# Nanobody variants against a DUF960 domain-containing protein

The target is a DUF960 domain-containing protein from Bacillota.

Target sequence: MFQNKGQRYVTKGVMDSLSVELQALCWNLIDQNVQKQLPLDYLQIFEFSTEKGNQKLVHRQEEPEERKEYLISPKLRLKSVSQKIWAIDSGEYQTMLLPGEY

Starting nanobody, numbered sequentially rather than by an antibody scheme: EVQLVESGGGLVQPGGSLTLSCAASGSTSGITSMAWYRQAPGKKRELVAGIFRRGGPIYMDSVKGRFTISRDNAKNSVYLQMNSLRAEDTAVYYCAASKRGSGGFDTYWGQGTLVTVSS

A model of the two together, with the target as the first chain:
Amino acid sequence: MFQNKGQRYVTKGVMDSLSVELQALCWNLIDQNVQKQLPLDYLQIFEFSTEKGNQKLVHRQEEPEERKEYLISPKLRLKSVSQKIWAIDSGEYQTMLLPGEY
Amino acid sequence: EVQLVESGGGLVQPGGSLTLSCAASGSTSGITSMAWYRQAPGKKRELVAGIFRRGGPIYMDSVKGRFTISRDNAKNSVYLQMNSLRAEDTAVYYCAASKRGSGGFDTYWGQGTLVTVSS
Repeated sequence: MFQNKGQRYVTKGVMDSLSVELQALCWNLIDQNVQKQLPLDYLQIFEFSTEKGNQKLVHRQEEPEERKEYLISPKLRLKSVSQKIWAIDSGEYQTMLLPGEY
Repeated sequence: EVQLVESGGGLVQPGGSLTLSCAASGSTSGITSMAWYRQAPGKKRELVAGIFRRGGPIYMDSVKGRFTISRDNAKNSVYLQMNSLRAEDTAVYYCAASKRGSGGFDTYWGQGTLVTVSS
């Protein structure tokens, strides 16, 4: 899952909703798990939220069930977002999309 | 399992238009995405456009603004509207469907339909 980095796409919905920097962060978190040879679900779920003024990110998958939380450093000076983002491996290509586009 | 039948290929002049169609039959429940690929002689197969059940179309750069992918879930069908065709669009076009399987995806392919763009 997610090994073919050269075949990655982002929908217009994501381009309009999530900065390129946060898109890159999501791909990087997937790639770290690929490098660690962890079992990846075809669906990777990213939940951005604000918690007491801090940008929080939950990265999770359903099968096998995994969940990690991150606080995104204020040093990155990124605008806070509340947004759900999915990344889906479709075999020969991978797409970052909004849940409502699935 | 899943059978894909393409149609709509043919010979067309540069600047012309074609609509490709692909109908899925068989065990179609669980199809998550459908896509069009193409393969020109001596080249690797490449993704042209893809779409999910409720949208999210994606396109290779060279076809953006010229090609439009759409999907009719009631007919289990996907379409590719190809406008402003160029000689470099000449290829065999393949429909593909990705169905979620145990631990991954099963990808199903049509037999292909030839598109020739020639002056």

All structures and binding effects described here are computed, not measured.

## The CDR2 and CDR3 loops

Round 1 applies R54Y+R100W to the starting nanobody and is predicted to impair binding severely. Beforehand, R54 in CDR2 rests against target E101 and Y102, with a main-chain hydrogen bond to E101, while R100 in CDR3 lies against target Y42. The variant has no reliable modelled pose. Rigid rings may fit less well than flexible arginines, but the two changes cannot be judged separately.

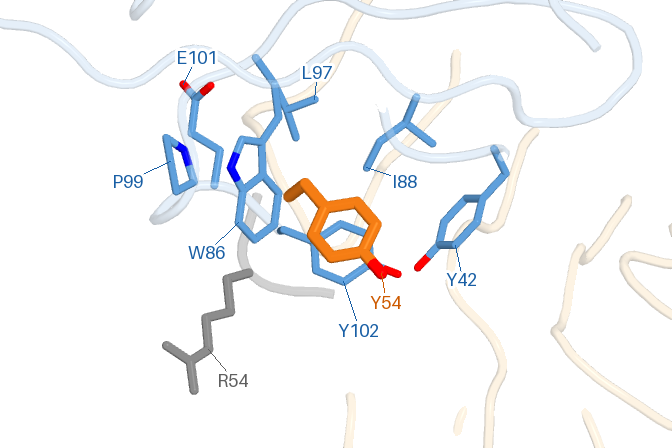
R54Y overlaid on the earlier pose, with the old side chain gray, the new one orange and target residues, including E101 and Y102, blue. Each close-up shows one of several predicted models, with close polar atoms joined by dashes; a bond that most other predictions lack is treated as absent in the text.

Round 2 tries R54I+Y59W, and the predicted effect is strongly negative. Binder Y59, also in CDR2, only grazes target Y9, and the variant cannot be placed with confidence. Losing R54 is common to both rounds so far, which hints that its long side chain matters, though the bulky tryptophan could also contribute.

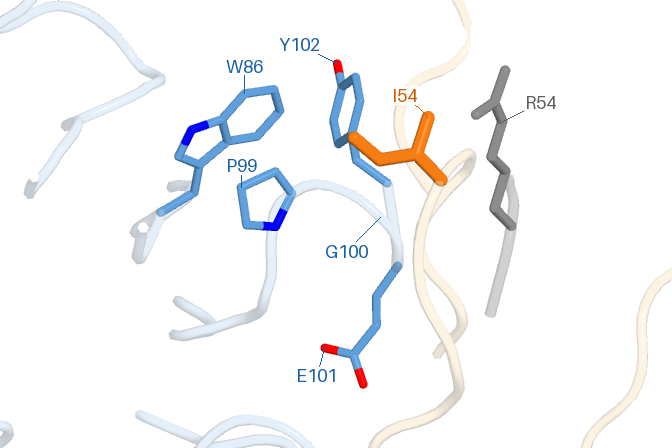
R54I overlaid on the earlier pose, near target G100, E101 and Y102.

In round 3, R100M+G104W in CDR3 is predicted to impair binding greatly. It replaces the arginine beside target Y42 and a glycine with no lasting target contact, and no dependable pose results. Glycine allows backbone shapes that tryptophan disfavors, so a distorted loop is one possible cause.

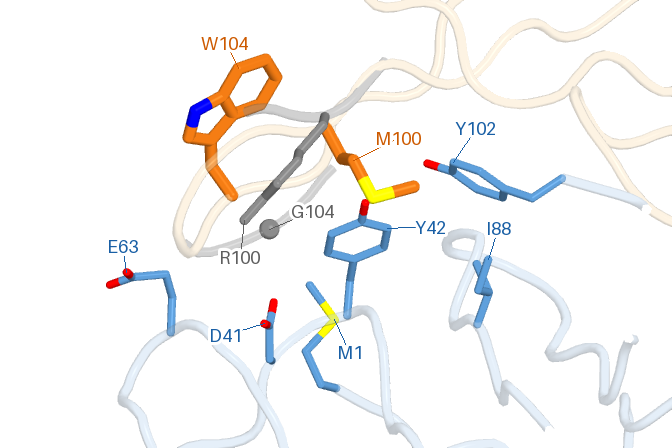
R100M+G104W overlaid on the earlier pose, with target D41, Y42 and E63.

Round 4 makes the single CDR2 change R53T, with a negative predicted effect. The arginine only brushes target Y102, yet with threonine the binder's placement becomes uncertain. So light a contact explains little, although a short, branched side chain may suit this loop poorly.

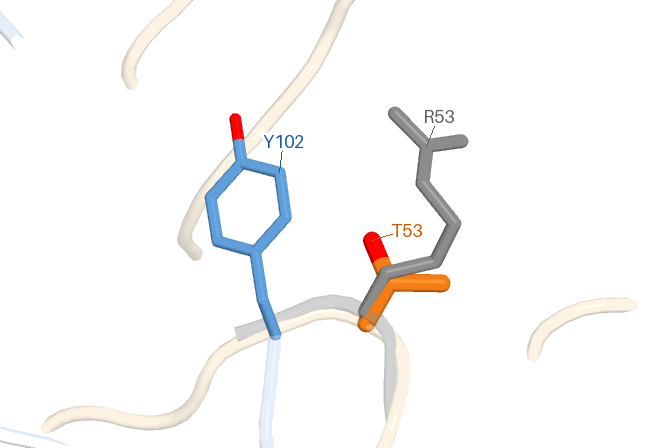
R53T beside target Y102.

G56N, in round 5, is predicted to impair binding. This CDR2 glycine makes glancing contact with target T11 and E101, and the variant lacks a trustworthy pose. There may be little room for a side chain here, or the loop may need glycine's flexibility.

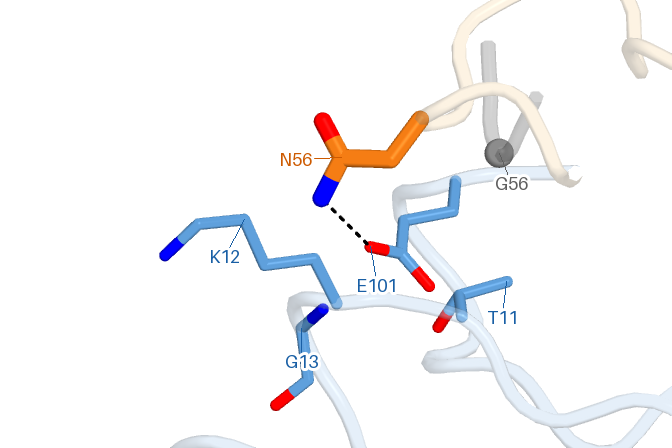
G56N with target T11, K12, G13 and E101.

Round 6 tests T107S in CDR3, and the predicted effect is negative. The threonine just reaches target S90, whereas the serine variant has no clear placement. Only a methyl group is removed, and the contacts do not show why that matters.

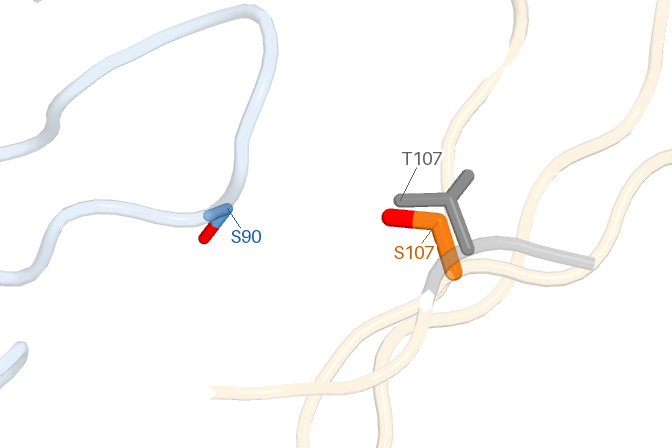
T107S beside target S90.

Round 7 combines G56I+F105Y, which is predicted to impair binding sharply. In the starting design, still the running best, F105 in CDR3 sits against target Y42 and S90. The variant gives no reliable pose. The result fits the preference for glycine at binder position 56 suggested by round 5, but this round alone cannot assign the loss.

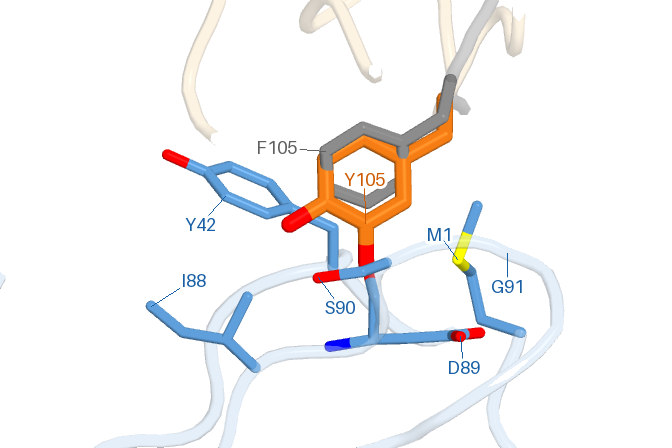
F105Y among target Y42, D89, S90 and G91.

Round 8 combines R53K+F105Y, which is predicted to improve binding. Binder K53 keeps the positive charge and lightly touches acidic target E101 as well as Y102. Binder Y105 keeps an aromatic ring against target Y42, though it no longer packs against S90. Either change could supply the gain, and both enter the running best. Since tyrosine is acceptable here, G56I looks the likelier cause of the loss in round 7.

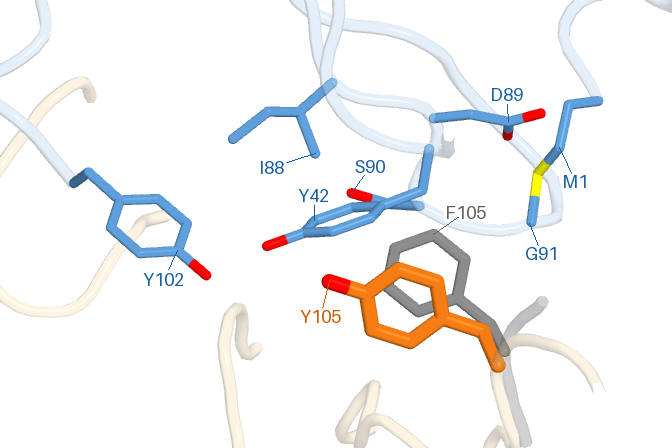
F105Y with target M1, Y42, D89, S90 and Y102.

## Around the target's strands and C-terminus

Round 9 introduces S33Y+F52N, with a strongly negative predicted effect. In the running best, F52 in CDR2 nestles against target I88, T95, L97 and Y102, a largely hydrophobic patch where the strands meet the C-terminus. S33 in CDR1 skims target S90 and Y93. No convincing pose emerges for the variant. Small, polar asparagine would probably cover the patch poorly, and the added tyrosine may cause crowding.

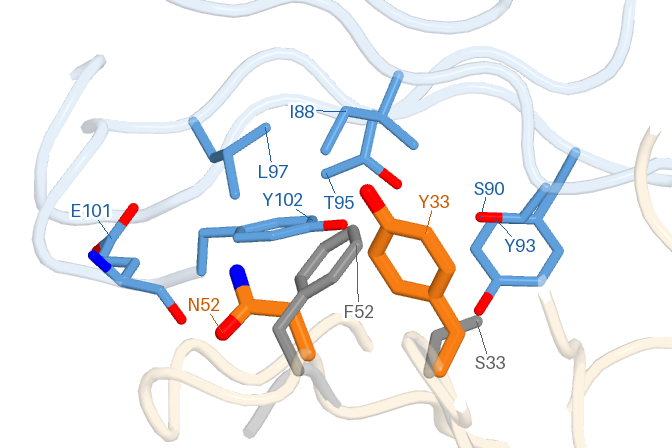
S33Y+F52N overlaid on the earlier pose, with target I88, S90, Y93, T95 and L97.

In round 10, S102R in CDR3 leaves predicted binding about the same. Neither serine nor arginine holds a persistent contact with the target, so the added charge appears to have no partner. The change is not kept.

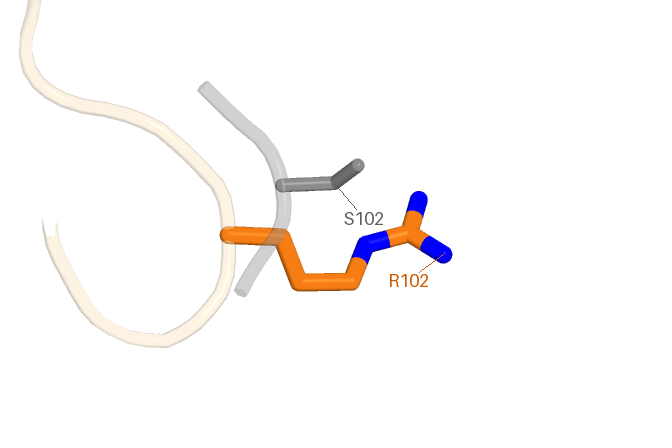
S102R, with no target residue close enough to be drawn.

Round 11 tries F52E+K53W and is predicted to impair binding severely. The binder gives up the ring on the hydrophobic patch and the lysine near target E101, and its pose becomes uncertain. Burying glutamate against target I88 and L97 would probably be costly, though the tryptophan's share of the loss is unknown.

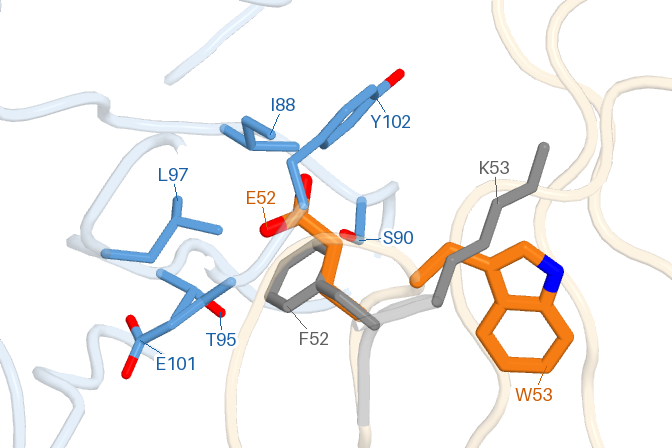
F52E+K53W overlaid on the earlier pose, with target I88, T95, L97, E101 and Y102.

For S33I+R54A, in round 12, the predicted effect is strongly negative. Alanine removes most of the side chain that lies along target E101 and Y102, while isoleucine adds bulk near target S90 and Y93. The variant cannot be positioned reliably, and either change could be responsible.

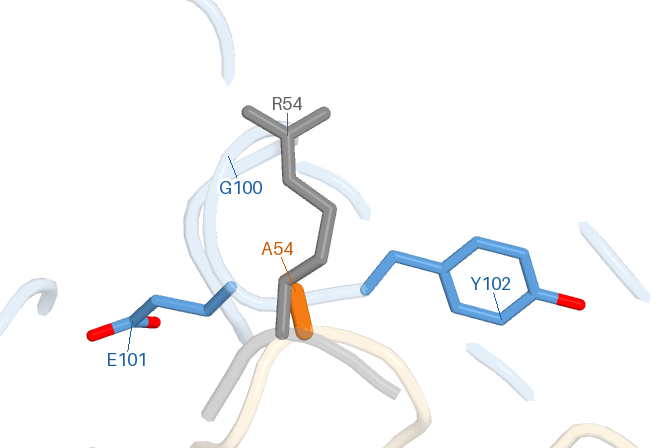
R54A beside target G100, E101 and Y102.

## The middle of CDR3 and the CDR2 contacts

Round 13 makes the CDR3 change G101L, which is predicted to improve binding. Neither glycine nor leucine has a steady target contact here, so direct contacts do not explain the gain. Leucine may restrict the loop to more suitable shapes. L101 joins K53 and Y105 in the running best.

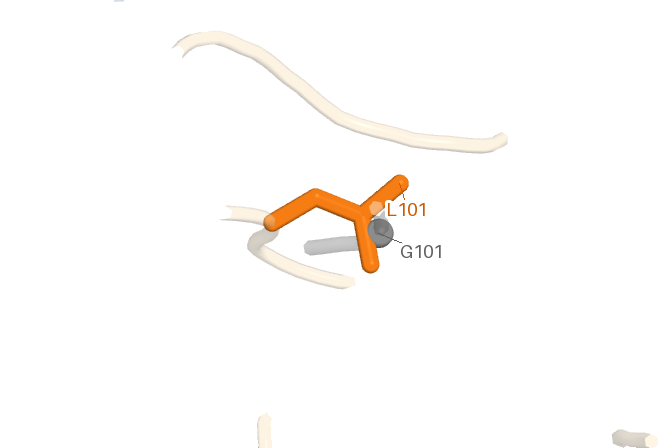
G101L, with no target residue near enough to be shown.

Round 14 applies S102R to this new running best, and the predicted effect is roughly neutral. The serine now grazes target E63, but the arginine forms no lasting contact despite its complementary charge. A nearby acid evidently does not guarantee a salt bridge, and the running best keeps serine.

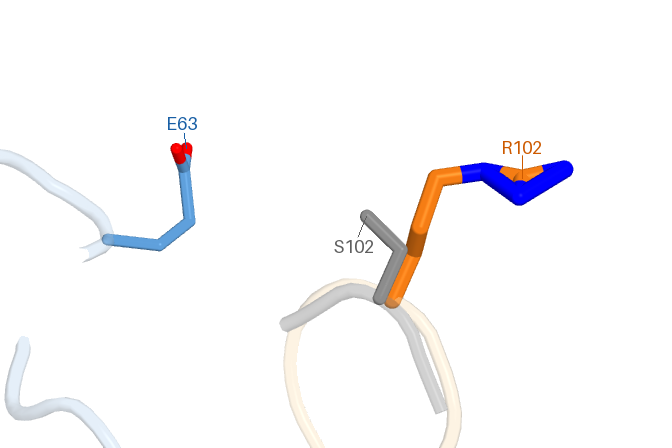
S102R near target E63.

In round 15, R54V+S102I is predicted to impair binding greatly. Binder R54 lies against target G100, E101 and Y102, whereas V54 retains only the Y102 contact and loses the main-chain hydrogen bond to E101. Binder I102 also loses serine's faint contact with target E63. The changes are not isolated, but the contacts suggest that a side chain can matter by holding its own backbone in position to bond.

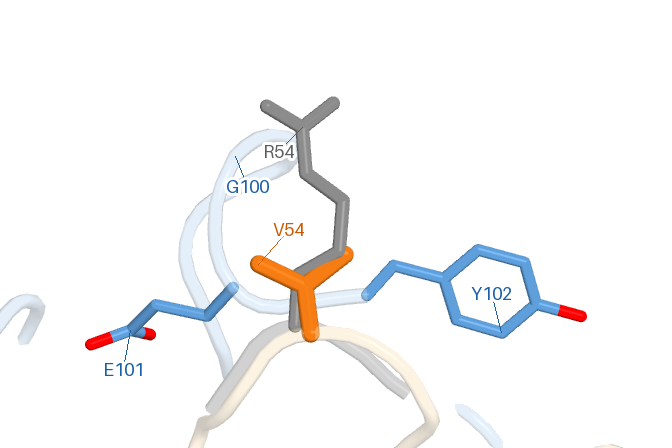
R54V with target G100, E101 and Y102.

Round 16 pairs F52M+G56N in CDR2, with a strongly negative predicted effect. No reliable pose is found. Methionine is hydrophobic but lacks the flat ring that covers target I88, T95, L97 and Y102. However, G56N, near target T11 and E101, is already unfavorable alone in round 5, so the cost of methionine remains unclear.

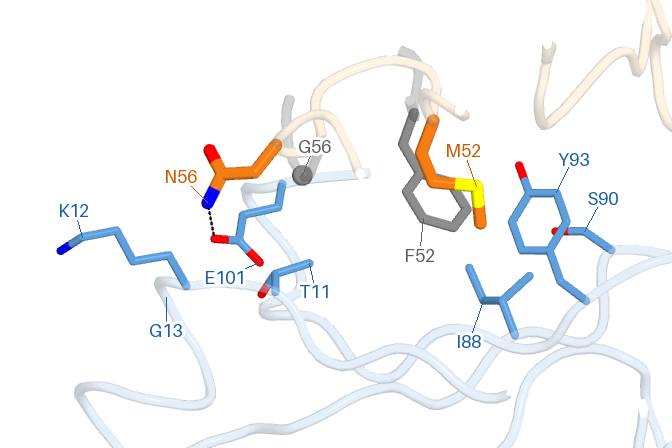
F52M+G56N with target T11, I88, Y93 and E101.

## CDR1, CDR3 and the region around target S90

Round 17 tests S29F+K53I, which is predicted to impair binding sharply. Position 29 in CDR1 has no stable target contact before or after, and I53 brushes target Y102 but not E101. The binder also shifts, losing the hydrogen bonds from R54 to target E101 and from S98 to target S90, along with the packing of I58 against target T11. Changes at the margins can apparently unsettle contacts elsewhere, though which one does so here is unresolved.

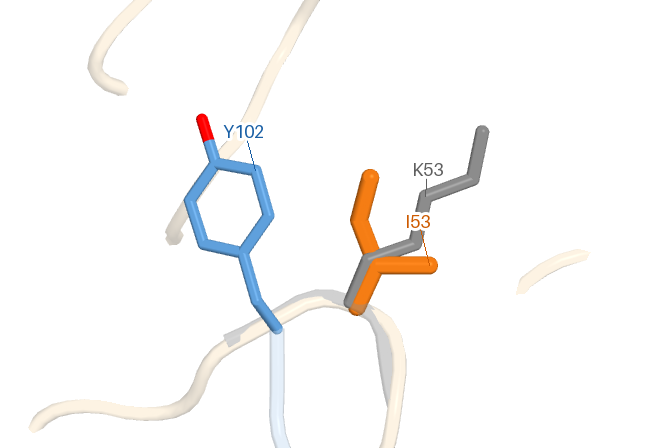
K53I beside target Y102.

A35I, in round 18, has a strongly negative predicted effect. This CDR1 alanine lightly touches target Y93, and the isoleucine variant has no dependable pose. The larger, branched side chain probably does not fit: a light contact need not mean there is spare room.

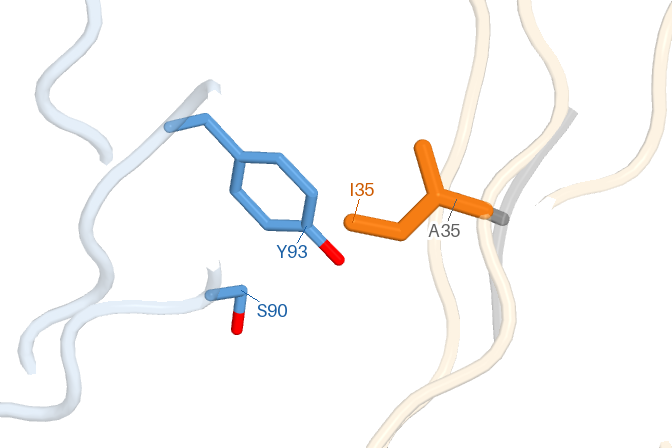
A35I overlaid on the earlier pose, with target S90 and Y93.

Round 19 introduces S98N+S102R in CDR3 and is predicted to improve binding. N98 preserves serine's hydrogen bond to the backbone of target S90, while R102 now rests against target E63 and forms a salt bridge with it. Elsewhere, binder G103 gains a main-chain hydrogen bond with target Y42, and Y105 gains a hydrogen bond to target D89. Because S102R alone is neutral in rounds 10 and 14, N98 may reposition the loop so that these contacts can form. Whether it would help without R102 is untested. Both changes are kept.

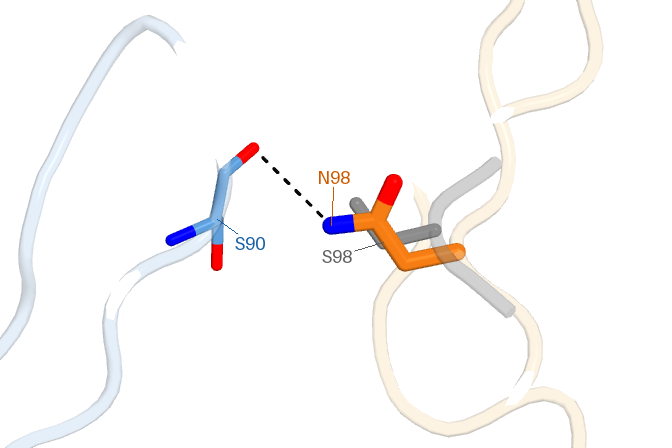
S98N beside target S90.

## The whole interface

The best design overall carries R53K+S98N+G101L+S102R+F105Y. It is predicted to bind far better than the start, with moderate confidence in the modelled interface.

Final sequence: EVQLVESGGGLVQPGGSLTLSCAASGSTSGITSMAWYRQAPGKKRELVAGIFKRGGPIYMDSVKGRFTISRDNAKNSVYLQMNSLRAEDTAVYYCAANKRLRGGYDTYWGQGTLVTVSS

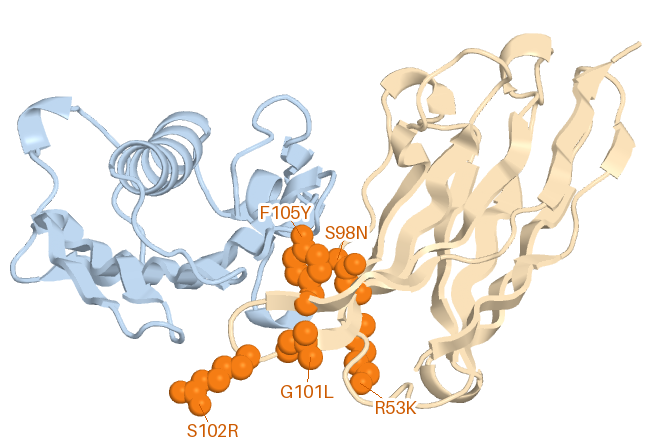
The final complex, with the target pale blue, the binder pale orange and side chains that differ from the start as orange spheres.

In CDR2, the predictions favor an aromatic F52 on the patch formed by target I88, T95, L97 and Y102, and a long R54 along the target's C-terminus, where the backbones of R54 and G55 bond to target E101. Every replacement of F52 or R54 fares much worse, though always alongside another change. The preferred designs keep a long, basic residue at binder position 53 and glycine at 56.

In CDR3, the favored combination has N98 bonding to target S90, leucine at 101, R102 pairing with target E63, and the G103 backbone bonding to target Y42. Binder Y105 supplies a ring against target M1 and Y42, plus hydrogen bonds to target D89 and G91.

A small A35 appears to suit target Y93. The remaining modelled contacts come from binder residues that are never varied: T32 meets target Y102, Y37 meets target E92 and Y93, L47 and I58 cover target Y9 and Y93, and R45 forms a salt bridge with target E92.

The predictions argue most directly against added bulk at binder positions 35 and 56, threonine at 53 and serine at 107. With less certainty, they also discourage polar or acidic residues at 52 and giving up the arginine at 54.